Changing a nanobody at its interface with a PIN domain nuclease

The target, a PIN domain nuclease from an Acidobacteriota bacterium: MNLLLDTSPFLWYITGSVVLPERVVEAIRAPNNDVALSVVSLREILMKHRLGRLHLPEEPGIYIPQQRERHQIAPLGLHEGALTHLAKLPALHVDPFDRLLICQAIEHNLTIVTADQSIQRYPVKTFWAKAL

The starting nanobody: EVQLAESGGGLVEPGGSLRLSCAASGRTISGDNLGWGRQAPGKQRELVATIFKSGDTDYVDSVKGRFTISRDNAKNTVYLQMNSLKPEDTAVYYCNAKNYTEDGEPLRSWGQGTQVTVSS

In silico complex, binder last:
């Protein structure tokens, strides 16, 4: 299964946070699953860190790619093909990072790992706390 | 591309021990997540032990405390030490290597398998 991590699940995973349900940890670690982190999530992390809303042990531009590689999470770039889906999305919610992540999941046929119920309202596969 | 060759399987009595080896060639596997899967007759292959690039290990409950996965990056090899073997451990054991390309595409390789039989 092809998983795309939302920002918070990624951060919870690399820090070993108990907020991340065990079934989600199992899905991320499962050898049959392919796991990616979007460049959109890196942009969100950089912005939150600059604003003082996210503390990290090192500069996020170095720390986040290193942690992604350490945990064998593949990078996912943002290309024009994914962006064309923006015009087709329902106007259901305002978070621009979520909308871009949804577009990438549609374009690449990915399942978004997220607890965010507003993402579940979109025509996109999501996963939280159940067996894959 | 990477080729994986398992060895060390065989026939052993219940309670016995075996050490499986998996030698990789074609590229280095130091950057891979590595694992051992097994497939018993009539069952689907299940991964029973994983050693991550980070050095973390993970085991299914049925082998936890009895099996130990390890890696030797200098020898491009992954091992499975199997202790306190039970008849239900009887299966073909396969070595696994997992990574991704620079473009983020999955790379997976499995070996040919080695038979482990636990029988009195």
């Amino acid at each position: 299964m092809n998983l795309l991590l939302d920002t918070s699940p990624f951060l919870w995973y690399i820090t070993g946070s108990v907020v991340l349900p065990e079934r989600v940890v199992e899905a991320i670690r499962a050898p049959n699953n392919d796991v990616a982190l979007s460049v959109v999530s890196l942009r969100e992390i950089l912005m939150k860190h600059r604003l003082g809303r996210l503390h990290l042990p090192e500069e996020p531009g170095i720390y986040i790619p290193q942690q992604r590689e350490r945990h064998q999470i593949a990078p996912l770039g943002l290309h024009e093909g994914a962006l064309t889906h923006l015009a087709k999305l329902p106007a259901l919610h305002v978070d621009p990072f979520d909308r871009l992540l949804i577009c990438q999941a549609i374009e690449h046929n990915l399942t978004i790992v997220t607890a965010d119920q507003s993402i579940q309202r979109y025509p996109v596969k999501t996963f939280w706390a159940k067996a894959l | 591309e990477v080729q994986l060759a398992e060895s060390g399987g065989g026939l052993v009595e219940p309670g016995g021990s075996l050490r499986l080896s998996c030698a990789a060639s074609g590229r280095t596997i130091s950057g891979d997540n590595l694992g051992w899967g097994r497939q018993a007759p009539g069952k689907q292959r299940e991964l029973v032990a994983t050693i991550f690039k980070s050095g973390d290990t993970d085991y299914v409950d049925s082998v936890k405390g009895r099996f130990t996965i390890s890696r030797d990056n200098a020898k491009n090899t992954v091992y499975l030490q199997m202790n306190s073997l039970k008849p239900e451990d009887t299966a073909v054991y396969y070595c696994n290597a997992k990574n991704y390309t620079e473009d983020g595409e999955p790379l997976r390789s499995w070996g040919q398998g080695t038979q482990v039989t636990v029988s009195s």

The target site includes a helix carrying Arg68 to Arg70, a loop and strand from Gln72 to Pro75, and the stretch from Arg29 to Asp34. Numbering is sequential along each chain, and residues belong to the nanobody unless marked as the target's. Every structure and binding outcome here is computed rather than measured.

Mutant 1. Q: In the model, do D32G and S54R tighten or loosen the complex?
A: They loosen it greatly. In the starting design, CDR1's Asp32 grazes target Gln72 and CDR2's Ser54 rests against target Arg70. The mutant has no reliable placement. Arginine beside arginine may cause repulsion, but the glycine could also unsettle CDR1.

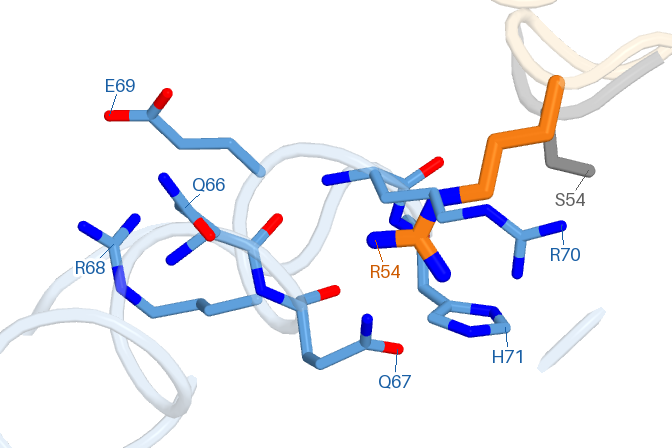
S54R on the earlier pose near target Glu69 and Arg70, with the old side chain gray, the new one orange and target residues blue. Throughout, dashed lines are the polar contacts of just the one model drawn; a bond that most other predictions lack is treated as absent in the text.

Mutant 2. Q: Do D32Q, K53R, D56N and N99E bring stronger binding than the running best?
A: No, predicted binding weakens sharply. The original residues, spread over all three CDRs, only brush target Arg29, Glu69, Arg70 and Gln72. Such light contacts do not explain the loss.

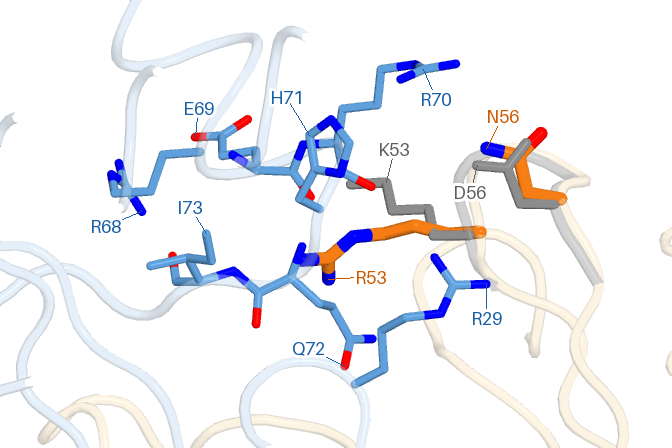
K53R and D56N on the earlier pose, near target Arg29, Glu69 and Arg70.

Mutant 3. Q: Does binding survive N33S, N99P, G104M and R108N intact?
A: No, it is predicted to weaken severely. CDR3's Arg108 normally forms a salt bridge with target Asp34 and hydrogen bonds to the backbone of target Pro31 and Asn32. Short, neutral asparagine cannot supply that bridge, though the other changes may share the blame.

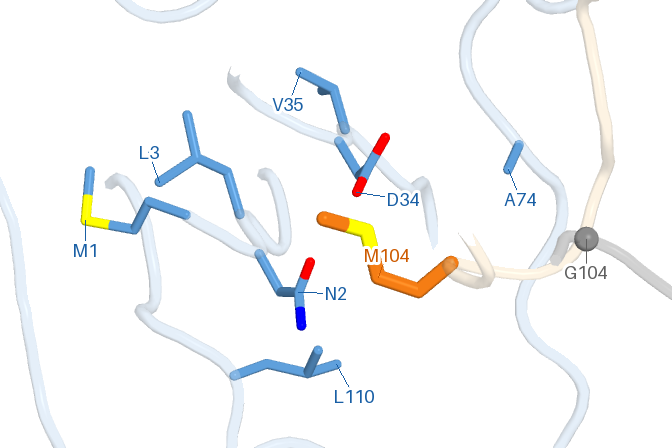
G104M on the earlier pose, near target Asn2, Asp34 and Ala74.

Mutant 4. Q: Could N33S alone weaken the interaction?
A: Yes, the model suggests a large loss. Asn33 in CDR1 lies against target Gln72, and the smaller serine may not reach it. This change could by itself account for the previous result.

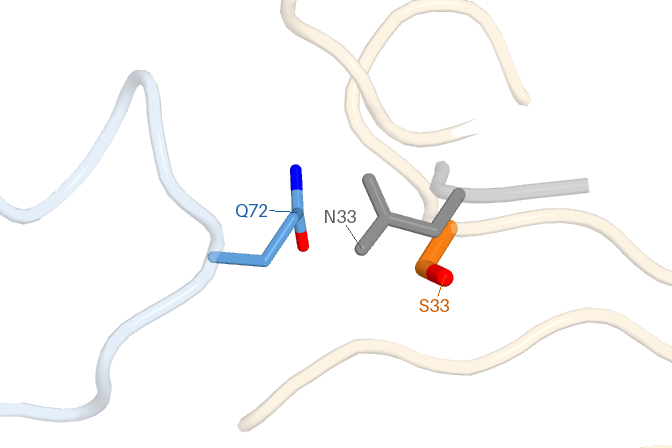
N33S beside target Gln72.

Mutant 5. Q: True or false: N33I with Y100F strengthens binding.
A: True, predicted binding improves, and this becomes the running best. Ile33 still meets target Gln72. In CDR3, Phe100 gives up tyrosine's hydrogen bond to target Arg68 but still covers target Gln72 through Pro75, suggesting that the ring matters more than the hydroxyl. Lys53 gains packing and a backbone hydrogen bond with target Gln72, while Lys98 loses its backbone bond there and Ser54 leaves target Arg70. Neither change can be credited alone.

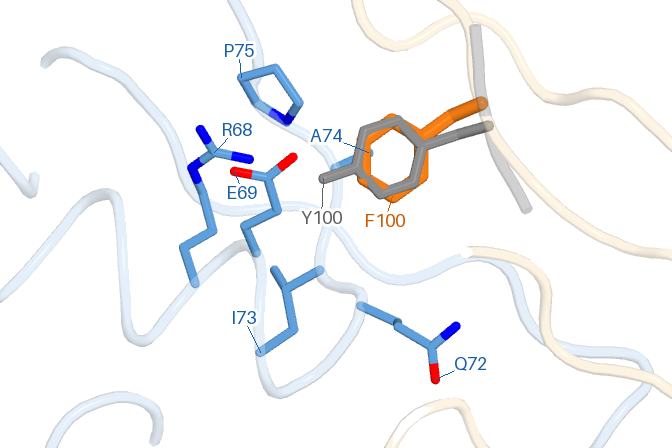
Y100F with target Arg68 and Gln72 through Pro75.

Mutant 6. Q: Relative to the running best, would I33F and K53S be expected to raise or lower binding?
A: Lower it, most likely by a lot. Ile33 and Lys53 both press against target Gln72. Phenylalanine may crowd that spot, while serine may lose the packing of lysine's long chain.

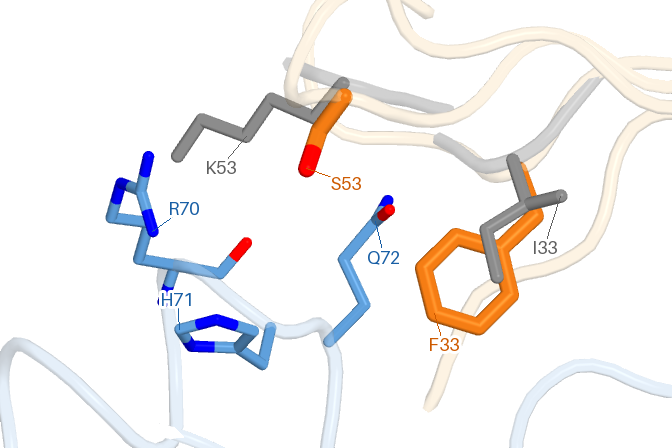
I33F and K53S on the earlier pose, near target Arg70 through Gln72.

Mutant 7. Q: Do I33L, K53S, T101E and R108K tighten or loosen the modelled complex?
A: They loosen it markedly. Thr101 has no stable contact to lose, but both positions facing target Gln72 are altered again. Lys108 keeps the charge opposite target Asp34, yet may not reproduce arginine's spread of hydrogen bonds.

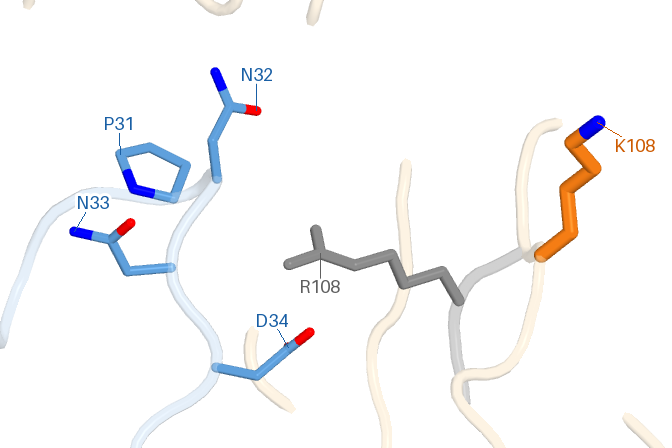
R108K on the earlier pose, near target Pro31 through Asp34.

Mutant 8. Q: Do D58Y and E102T bring about stronger binding?
A: No, computed binding is far weaker. Glu102 in CDR3 only skims target Pro75, whereas Asp58 in CDR2 forms a salt bridge with target Arg29. Losing that charge pair seems the likelier cause.

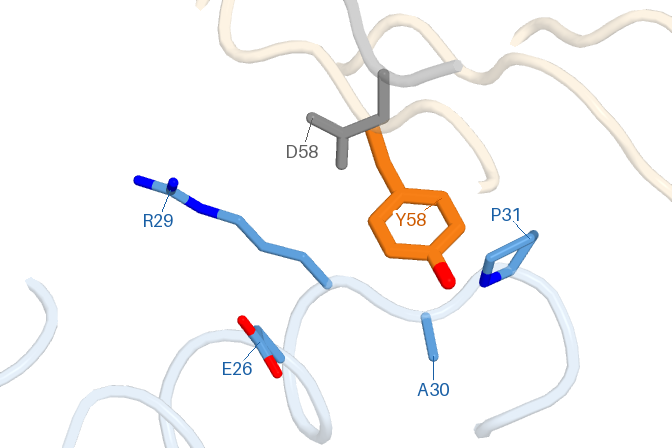
D58Y near target Glu26 and Arg29.

Mutant 9. Q: Does binding come through F52Y, F100N, D103R and R108T intact?
A: No, it falls steeply in the prediction. Phe52's contact with target Arg29 and Asp103's faint one with target Pro75 may suffer. Probably costlier are losing the ring over target Gln72 through Pro75 and the salt bridge to target Asp34.

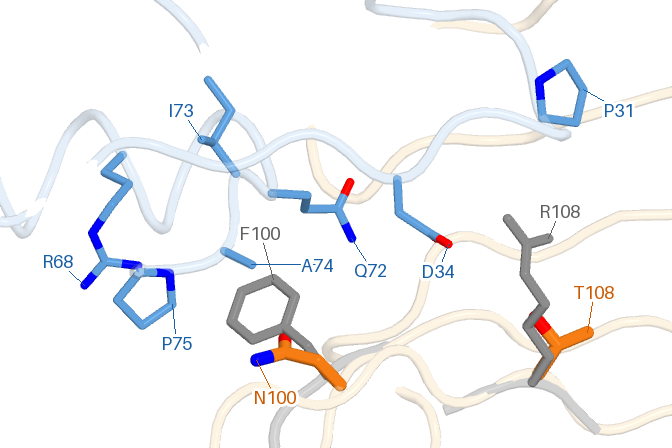
F100N and R108T on the earlier pose, near target Asp34 and Gln72 through Pro75.

Mutant 10. Q: Could K53T, S54Y, D103N and P106T weaken the interaction?
A: Unlikely; they are predicted to strengthen it, and all four enter the running best. The nanobody shifts. Where Lys53 met target Gln72, Thr53 nestles against target Glu69, hydrogen bonding through both backbone and side chain. Tyr54 lays its broad ring against target Gln66 and Glu69, where serine had no lasting contact. Asn103 reaches target His108, while Thr106 largely gives up proline's contact with target Asp34. Ile33 and Phe52 also settle onto the helix, as Gly31 and Leu47 lose their contacts. Better coverage of the helix plausibly explains the gain.

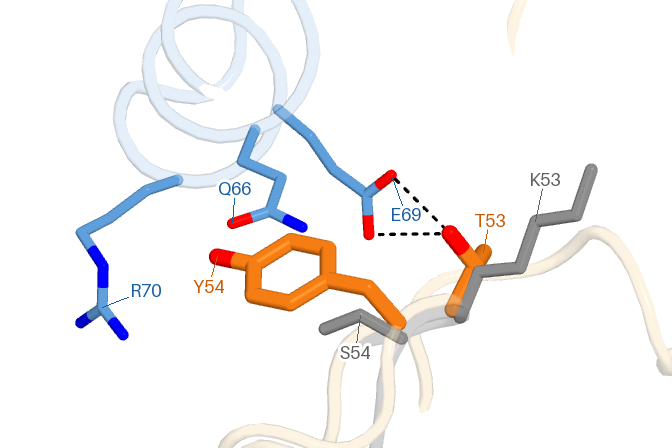
K53T and S54Y with target Gln66, Glu69 and Arg70, the old binder laid onto the new pose.

Mutant 11. Q: True or false: F52Y, T53S, Y54M and F100Y together strengthen binding.
A: False; modelled binding gets weaker. Tyr52 keeps its helix contacts. Ser53 retains the hydrogen bonds to target Glu69 but loses the packing, presumably for want of threonine's methyl group. Met54 trades target Glu69 for target Ile62. Tyr100 stops leaning on target Gln72 and Ile73, and Lys98 loses a hydrogen bond to that glutamine. Small losses may be adding up.

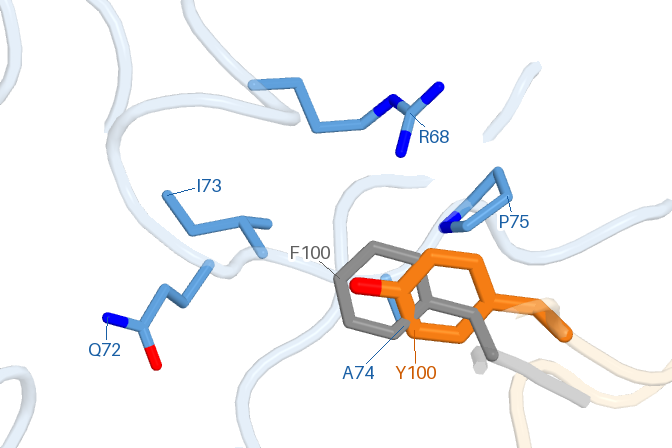
F100Y with target Arg68 and Gln72 through Pro75.

Mutant 12. Q: Would F100V and T106K be expected to raise or lower binding?
A: Lower it substantially, in all likelihood. Valine probably cannot span target Gln72 through Pro75 as phenylalanine does. Thr106 makes only glancing contact with target Asp34 and Ala74, but a long lysine there could also interfere.

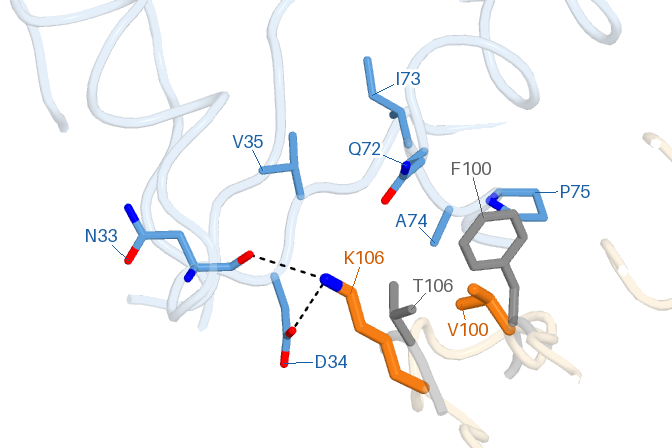
F100V and T106K near target Asp34 and Gln72 through Pro75.

Mutant 13. Q: In the model, does E105R tighten or loosen the complex?
A: It tightens it, and the change is carried forward. Glu105 in CDR3 hardly reaches target Asp34 and Ala74. Arg105 lies against target Asn2 and hydrogen bonds to it and to the backbone of target His108, while Thr106 gains a backbone hydrogen bond to target Asp34. Arginine offers reach and donor groups, and may also relieve repulsion between two acids.

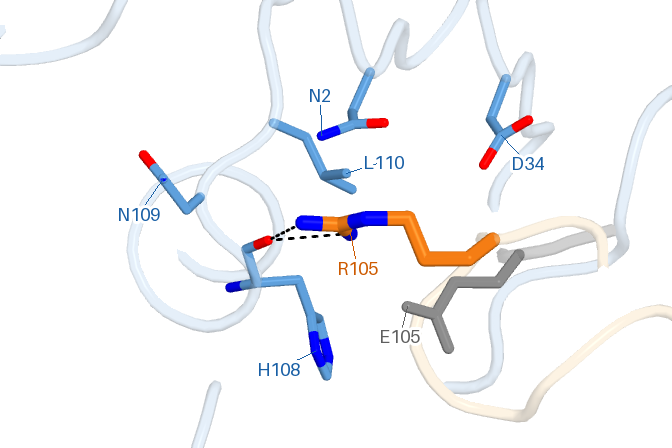
E105R with target Asn2, Asp34 and His108.

Mutant 14. Q: Does G104P give stronger binding than the running best?
A: No, predicted binding is much weaker. Gly104 in CDR3 skims the target strands around Ala36 and Ala74. Proline reaches target Leu110, and Phe100 and Glu102 gain contacts, but Lys98, Asn103 and Arg105 lose packing with target Gln72, His108 and Asn2, respectively. Its rigid backbone may distort the loop.

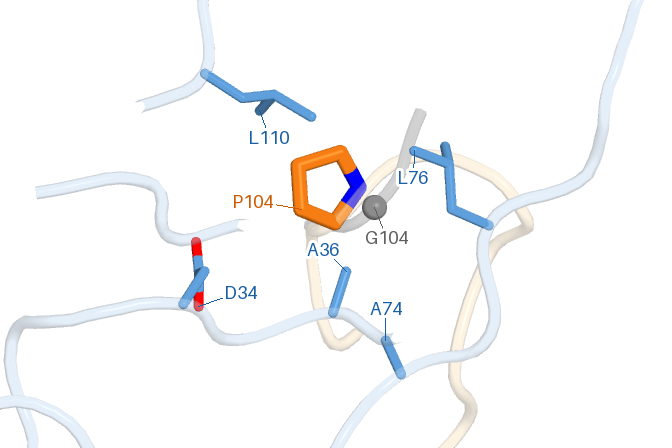
G104P near target Ala36, Ala74 and Leu110.

Mutant 15. Q: Does binding survive G104F intact?
A: No, a large drop is predicted. The ring fits against target Asn2 and Asp34 through Ala36, where glycine made little or no contact, but Arg105 loses its hold on target Asn2 and His108. Like proline, phenylalanine seems to gain contact at its neighbor's expense.

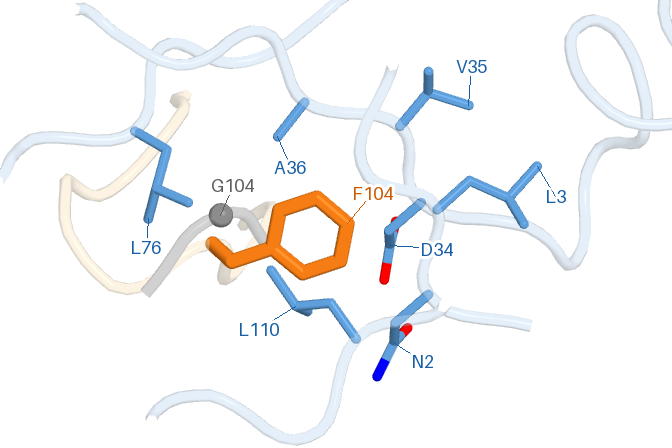
G104F near target Asn2 and Asp34 through Ala36.

The overall best is mutant 13, which carries N33I, K53T, S54Y, Y100F, D103N, E105R and P106T. Its interface is confidently modelled, and it is predicted to bind far better than the start.

Its sequence: EVQLAESGGGLVEPGGSLRLSCAASGRTISGDILGWGRQAPGKQRELVATIFTYGDTDYVDSVKGRFTISRDNAKNTVYLQMNSLKPEDTAVYYCNAKNFTENGRTLRSWGQGTQVTVSS

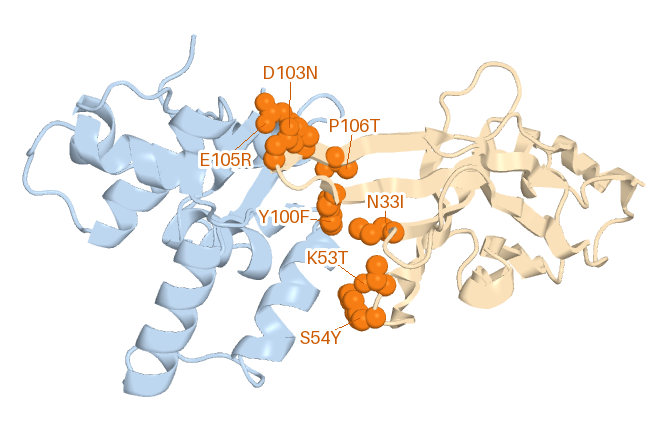
The final complex, target pale blue and binder pale orange, with side chains that differ from the start as orange spheres.

What does this target want? Along its helix, the predictions favor Ile33, aromatic Phe52 and Tyr54, a threonine at 53 that both packs and hydrogen bonds, and acidic Asp58, now paired with target Arg70. In CDR3 they favor Lys98 at target Gln72, a phenylalanine at 100 spanning target Gln72 through Pro75, and Asn103 at target His108. Long hydrogen bond donors complete the interface, with Arg105 reaching target Asn2 and Arg108 pairing with target Asp34.

The clearest things to avoid, because single changes isolate them, are serine at 33 and proline or a bulky ring in place of Gly104. Combined changes also argue, less directly, against removing the ring at 100 or the charges at 58 and 108.